# Mutations in an antibody Fv designed against a Pseudomonas DUF1652 protein

The starting design was an antibody Fv that could not be placed confidently on its target, a DUF1652 domain-containing protein from Pseudomonas. All structures and binding effects were computed by structure prediction, not measured.

Target: MAGYGLSSLEIKALLERVFLPDLCRCISRDNDNMDLTLISAEDPSVYVRVPGISLRSLDSSRAIADLVAQVKGLLVARKEAVGLDLPRKMKK

Starting design: VH: EVQLVESGGGLVQPGGSLRLSCAASGFTISSYEIHWVRQAPGKGLEWVGAINPSLGTTNYADSVKGRFTISADTSKNTAYLQMNSLRAEDTAVYYCARLGDPTGPDYFDYWGQGTLVTVSS VL: DIQMTQSPSSLSASVGDRVTITCRASQVIYAFLAWYQQKPGKAPKLLIYAAKRLQSGVPSRFSGSGSGTDFTLTISSLQPEDFATYYCQQYDSLPWTFGQGTKVEIK

This is the structural model for those sequences.
């Protein structure tokens, strides 16, 4: 049983929903690991990939939320690197 | 500067074995996937397999599964392709290539110069 | 496995010509497509990633377009150093697969 009482399929389905409108593709390479790709809804040529996420490490709602925040942050950083228009933070 | 240098190619008889090396410099292989791609003489490119050294996971093309093994020695910053039970159709220039930056792009941004493996009687 | 079909297999062109090479995937690969240039005796060199993004150091006469299944590499004004073989590659799913190549020759 991988994760927070959820099957690996349920964890993937949750992740795919939580990233909308950005497209999340979760692909298992073995029973315990998956690769996550998050594709920008604004421009499909802008994406990030996080290989080797341990399904066993997703054992709480906090662990899942932390992963989601990390991956969203990576996509934001990638958008900035390729010059996509992002909300500007003028403070500090 | 990022560099990959293959070595270990040569002439081998069918059924034989050969070990290729892919020495990396300018980056740490534990931070990247290393892939092997081959090109038969006068032909196109064929993906062979890959290793993620930090995870220790490997993947192989069906044509080489069970015969080839990819490994890495992070202390030497080097990946290896062990080729067993070689066949004439394995004759090719073998390239190692680095998958893009560690945060995502899945295309090959740096390639080695290639090393020729010839399998013939 | 995703099959990548390039067209044409070869072409002849003159310096200054606009050259267009196409690549078709057997299933949707979104924008997970790269283009490589290979000169004889040398390793492939990345030109375009994510279907349309120019790799650093690649001249702006190279451009890529497409998404889904149909992709195009364009050289707007062919230069002498552009005579080479070009390959597309999908990286949507393993195994990574390449088109058969398009050889661009001097007319």

Residues are numbered sequentially along each chain, without an antibody numbering scheme. Each mutant was built on, and compared with, the best design so far.

## Mutant 1

Asparagines in place of heavy-chain Thr103 and Pro105, with tyrosine in place of light-chain Arg53 and threonine in place of Asp92, were predicted to weaken binding. The Fv's position remained uncertain, so no contact explained the decline.

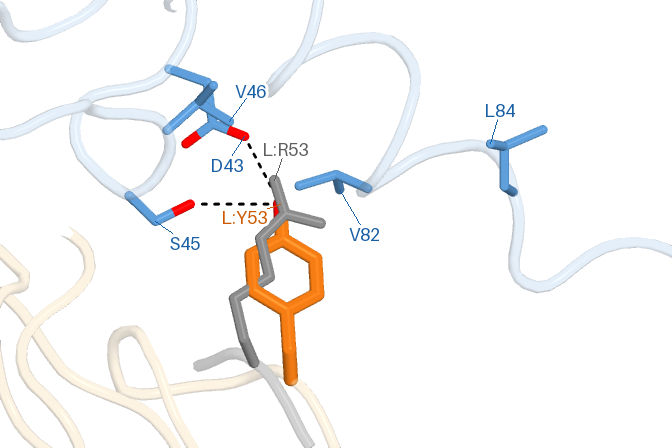
Tyrosine (new side chain, orange) in place of light-chain Arg53 (old, gray), with target Asp43, Ser45 and Val82 (blue). Dashes in these pictures mark polar contacts in a single prediction; the text goes by what most predictions agree on, which may be fewer bonds.

## Mutant 2

With glycine in place of heavy-chain Glu33, threonine in place of Pro105, methionine in place of light-chain Tyr91 and proline in place of Asp92, computed binding went down. Again there was no reliable interface to interpret.

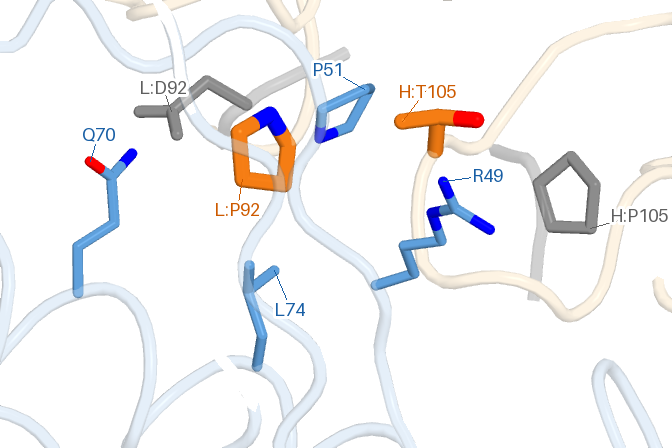
Proline at light-chain 92 and threonine at heavy-chain 105, with target Arg49 and Pro51, the old binder overlaid on the new pose.

## Mutant 3

Glutamate in place of heavy-chain Asp106, leucine in place of Tyr107 and aspartate in place of light-chain Lys52 lowered computed binding. Docking stayed unresolved, and the starting design was retained.

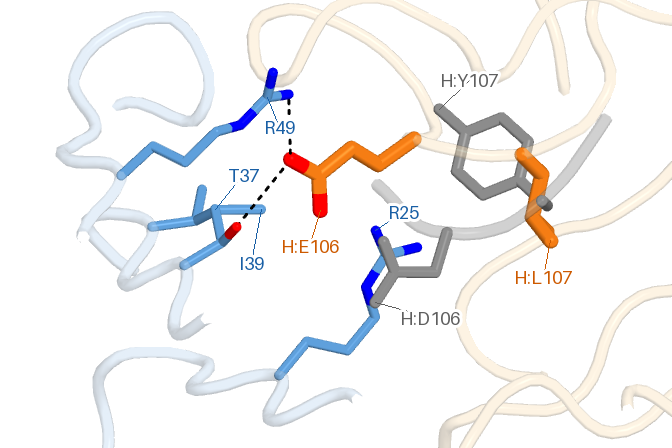
Glutamate and leucine at heavy-chain 106 and 107, with target Arg25 and Arg49, the old binder superposed on the new pose.

## Mutant 4

Isoleucine in place of light-chain Phe32, in CDR-L1, was predicted to strengthen binding greatly. The Fv now docked confidently, with Ile32 against Tyr47 on a target strand. The smaller, branched side chain may have kept hydrophobic contact while letting neighboring loops approach the sheet. This became the best design so far.

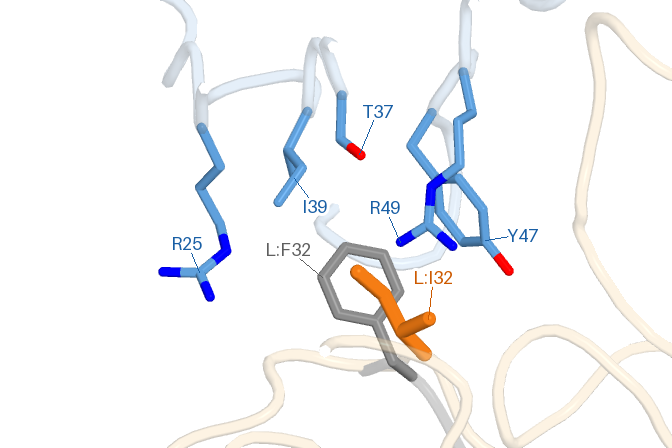
Isoleucine at light-chain 32, with target Thr37, Ile39 and Tyr47.

## Mutant 5

Computed binding fell sharply with lysine in place of heavy-chain Glu33, valine in place of Pro105 and threonine in place of light-chain Asp92. No dependable placement remained. Glu33 had only grazed target Pro51, but Pro105 had rested against target Tyr47 and Arg78, and Asp92 had made a salt bridge to target Arg25 and a backbone hydrogen bond to Arg49. Removing two acids and adding a lysine plausibly suited this arginine-rich face poorly.

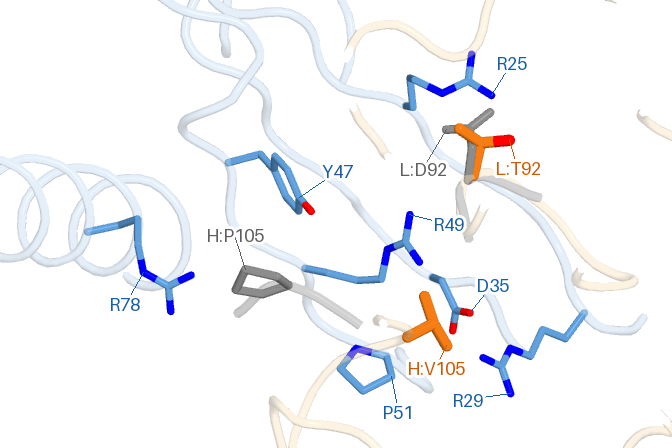
Threonine at light-chain 92 and valine at heavy-chain 105, with target Arg25, Tyr47 and Arg78, the mutant overlaid on the earlier pose.

## Mutant 6

Glutamate in place of heavy-chain Asp101, aspartate in place of Gly104 and tyrosine in place of light-chain Trp96 raised computed binding. The Fv repositioned, both CDR-H3 positions lost their faint contact with target Arg78, and Tyr96 brushed target Arg49 as tryptophan had. These contacts did not explain the gain. All three mutations were kept.

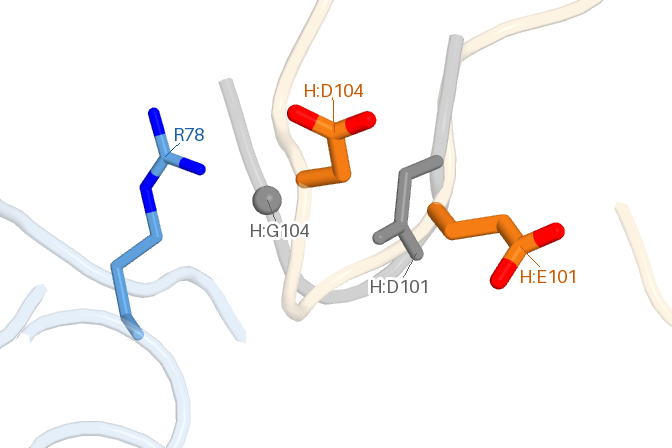
Glutamate and aspartate at heavy-chain 101 and 104, with target Arg78.

## Mutant 7

Aspartate in place of heavy-chain Pro105, with arginine in place of light-chain Tyr30, phenylalanine in place of Tyr49 and lysine in place of Arg53, was predicted to weaken binding severely. The Fv could no longer be placed reliably. Tyr30 had covered target Leu23, Arg25 and Ile39, while Arg53 had engaged target Asp43, Ser45 and Val82. Pro105 had lain against target Tyr47, and Tyr49 had skimmed target Arg78. Exchanging the Tyr30 ring for a positive charge beside target Arg25 was a plausible, though unisolated, cause.

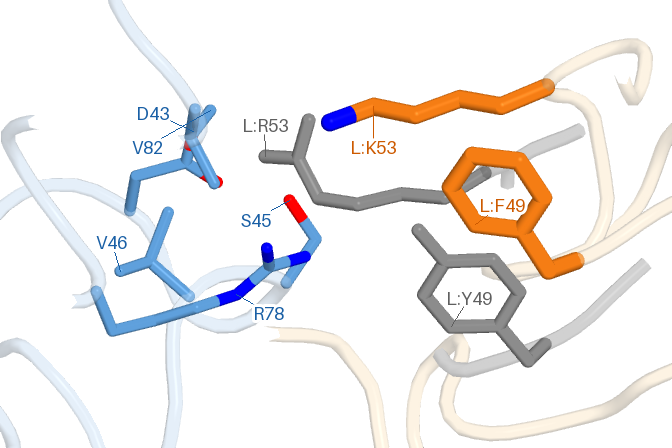
Lysine and phenylalanine at light-chain 53 and 49, with target Asp43, Ser45 and Arg78.

## Mutant 8

Glycine in place of heavy-chain Leu55, leucine in place of Tyr107, phenylalanine in place of light-chain Tyr91 and tryptophan in place of Leu94 were predicted to strengthen binding. Trp94 lay against target Arg29, which leucine had scarcely reached; a broad indole ring generally suits arginine's flat, charged end. Phe91 gave up contact with target Tyr47 but kept its backbone hydrogen bond to Arg49. Gly55 lost contact with target Gly52, and position 107 remained uninvolved.

Elsewhere, heavy-chain Asn59 gained a hydrogen bond to target Asp30 and light-chain Ile32 reached target Ile39, although light-chain Asp92 lost its bond to target Arg49. All four mutations were carried forward.

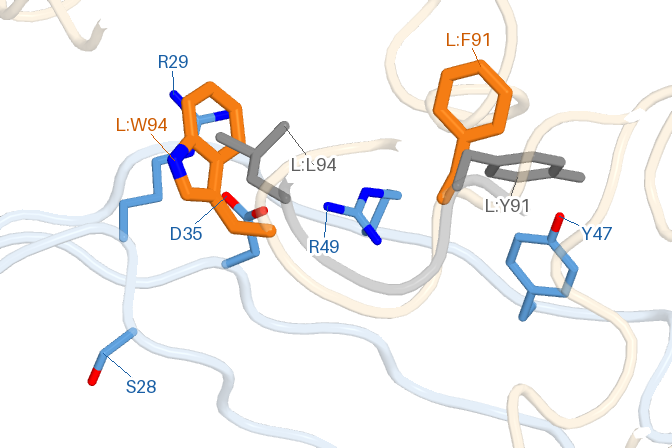
Phenylalanine and tryptophan at light-chain 91 and 94, with target Arg29, Tyr47 and Arg49.

## Mutant 9

With serine in place of heavy-chain Thr57, valine in place of Thr103 and arginine in place of Pro105, computed binding went up. Position 103, previously in loose contact, now made a backbone hydrogen bond to Arg78 on a target helix, and heavy-chain Asp104 gained a salt bridge to target Lys91. Ser57 stayed peripheral, Arg105 lacked proline's contact with target Arg49, and light-chain Lys52 lost a salt bridge to target Asp43. A resettled CDR-H3 may have outweighed these losses. This became the best design so far.

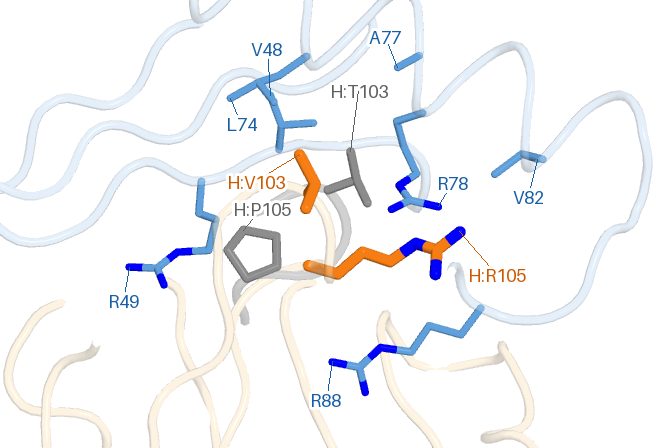
Valine and arginine at heavy-chain 103 and 105, with target Arg49, Leu74 and Arg78.

## Mutant 10

Leucine in place of heavy-chain Asp106, tryptophan in place of light-chain Tyr30 and serine in place of Ala31 lowered computed binding greatly. Leu106 gained packing against target Tyr47 and Arg49, and Ser31 reached target Pro44. Trp30 covered the same patch as tyrosine but lost the hydrogen bond to target Arg25. The Fv moved, breaking the heavy-chain hydrogen bonds to target Asp30 and Arg78, for which the new contacts apparently did not compensate.

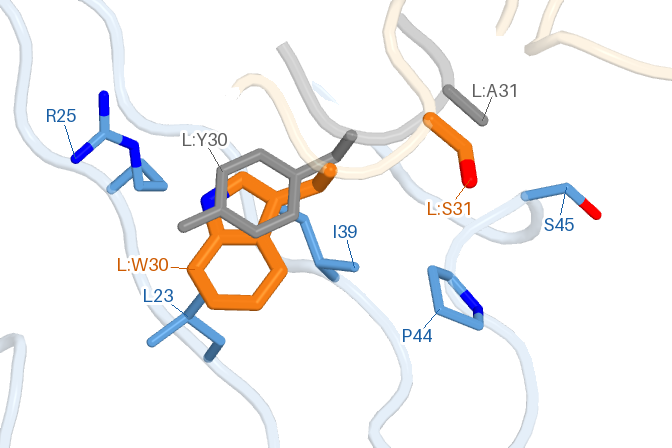
Tryptophan and serine at light-chain 30 and 31, with target Leu23, Arg25, Ile39 and Pro44.

## Mutant 11

Tyrosine in place of light-chain Arg53, this time alone, left computed binding essentially unchanged. The ring lay against target Ser45 and Val82 without arginine's hydrogen bonds to Ser45. Light-chain Lys52 regained its salt bridge to target Asp43, while the CDR-H3 bonds from Val103 and Asp104 were lost. Gains and losses appeared to balance, and Arg53 was retained.

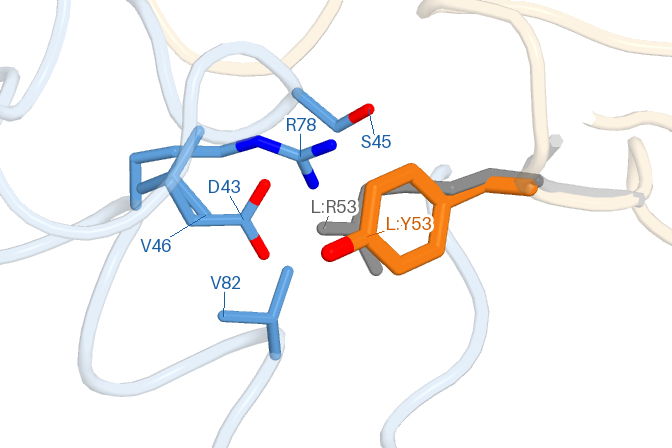
Tyrosine at light-chain 53, with target Asp43, Ser45 and Val82.

## Mutant 12

Glutamate in place of heavy-chain Asn52, threonine in place of Asp109 and threonine in place of light-chain Ser93 were predicted to weaken binding substantially. Unlike the lightly touching asparagine, Glu52 formed a salt bridge to target Arg29, but it also approached the like-charged target Asp35. Target Lys91 lost its salt bridges to both heavy-chain 109 and 104, while position 93 stayed marginal. One new ion pair seemingly could not offset the repulsion and lost bonds.

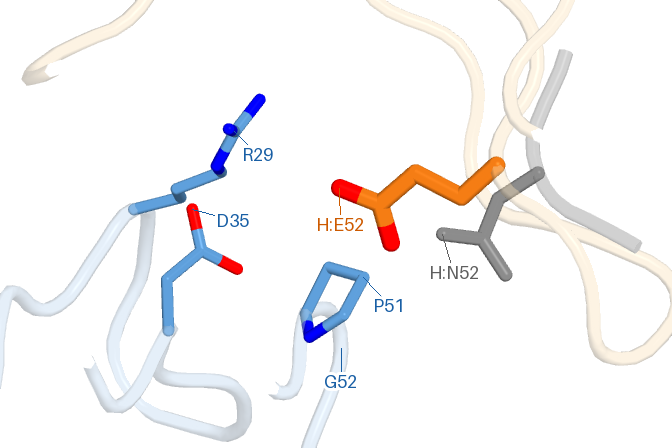
Glutamate at heavy-chain 52, with target Arg29 and Asp35, the old binder overlaid on the new pose.

## Mutant 13

With aspartate in place of heavy-chain Asn52, lysine in place of Arg105 and tryptophan in place of light-chain Tyr96, computed binding dropped steeply. Positions 52 and 105 still made little or no contact. Tyr96 had by now been hydrogen-bonding to target Arg29, Asp35 and Arg49; tryptophan kept only the packing against Arg49, and the Fv shifted. Loss of the hydroxyl within this charged cluster probably contributed.

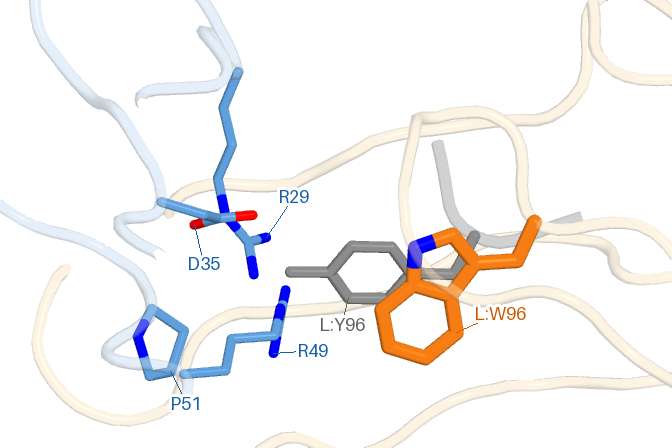
Tryptophan at light-chain 96, with target Arg29, Asp35 and Arg49.

## Mutant 14

Glycine in place of heavy-chain Asp104, with phenylalanine in place of light-chain Ile32, glycine in place of Gln55 and tyrosine in place of Trp94, sharply reduced computed binding. Gly104 lost aspartate's contacts with target Arg88 and Lys91, Gly55 no longer grazed target Arg88, and Tyr94 scarcely reached target Arg29. Phe32 met target Thr37, Ile39 and Tyr47, as isoleucine had, but the Fv was displaced. This fit the inference from mutant 4 that the ring was too bulky, although the other losses could also have been responsible.

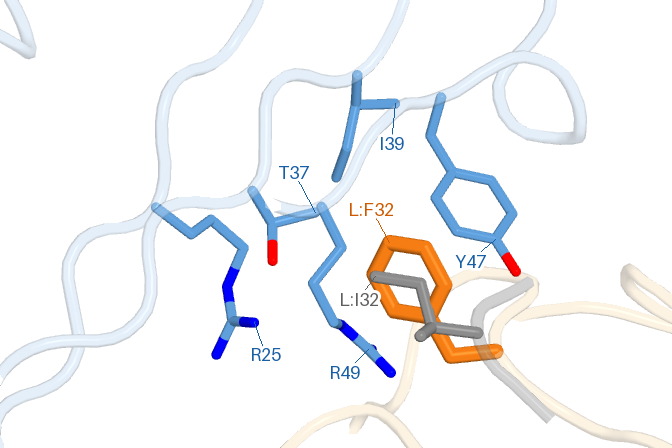
Phenylalanine at light-chain 32, with target Thr37, Ile39 and Tyr47.

## Mutant 15

Glycine in place of heavy-chain Ser57, glutamate in place of Asp109 and asparagine in place of light-chain Tyr49 were predicted to weaken binding. Position 57 remained marginal. Glu109 kept its charge, yet both heavy-chain salt bridges to target Lys91 disappeared, suggesting that side-chain length mattered. At framework position 49, asparagine lost tyrosine's packing against target Arg88.

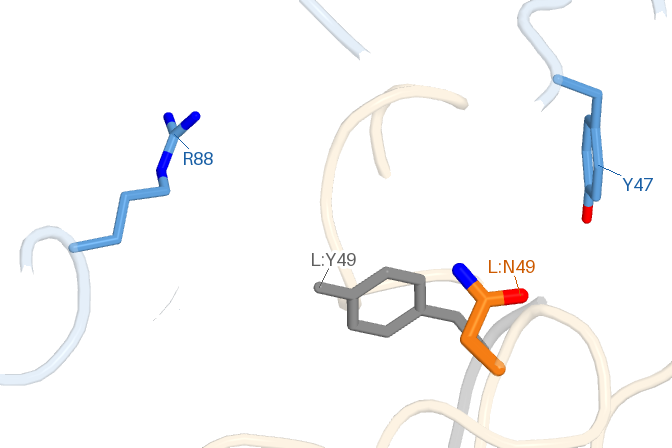
Asparagine at light-chain 49, with target Tyr47 and Arg88.

## The best design and what the target wants

Mutant 9, combining the mutations of mutants 4, 6, 8 and 9, was best overall, with a confident interface and far stronger predicted binding than the start.

Final design: VH: EVQLVESGGGLVQPGGSLRLSCAASGFTISSYEIHWVRQAPGKGLEWVGAINPSGGSTNYADSVKGRFTISADTSKNTAYLQMNSLRAEDTAVYYCARLGEPVDRDLFDYWGQGTLVTVSS VL: DIQMTQSPSSLSASVGDRVTITCRASQVIYAILAWYQQKPGKAPKLLIYAAKRLQSGVPSRFSGSGSGTDFTLTISSLQPEDFATYYCQQFDSWPYTFGQGTKVEIK

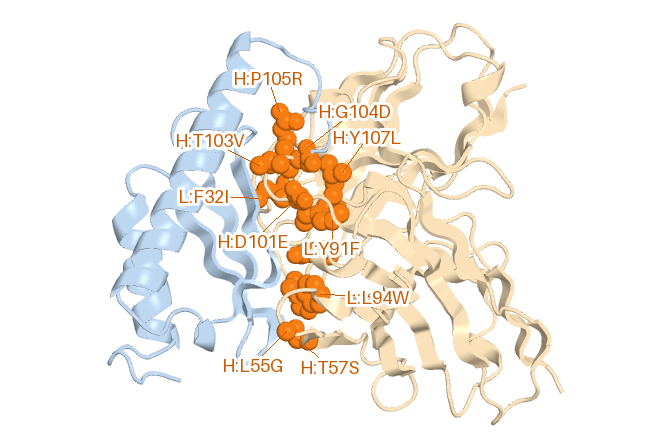
The final complex, with the target pale blue, the binder pale orange and side chains differing from the start as orange spheres.

On the target's sheet, the predictions favored a compact hydrophobic residue at light-chain 32, against target Thr37, Ile39 and Tyr47. Isoleucine there was the only gain isolated to one mutation, so the other preferences are inferences. The sheet's arginines appeared to suit aromatic and acidic partners: light-chain Tyr30 and Asp92 at target Arg25, light-chain Trp94 and heavy-chain Glu33 at target Arg29, and light-chain Tyr96 hydrogen-bonding across target Arg29, Asp35 and Arg49.

Near the target's C-terminus, the models favored aspartates at heavy-chain 104 and 109 for target Lys91, and tyrosine at light-chain 49 for target Arg88. Heavy-chain Asn59 and the Val103 backbone added hydrogen bonds to target Asp30 and Arg78. Light-chain 53 tolerated either arginine or tyrosine.

The predictions argued against phenylalanine at light-chain 32, acids at heavy-chain 52 near target Asp35, replacing the hydrogen-bonding tyrosines with tryptophan, and removing the acids paired with basic target residues.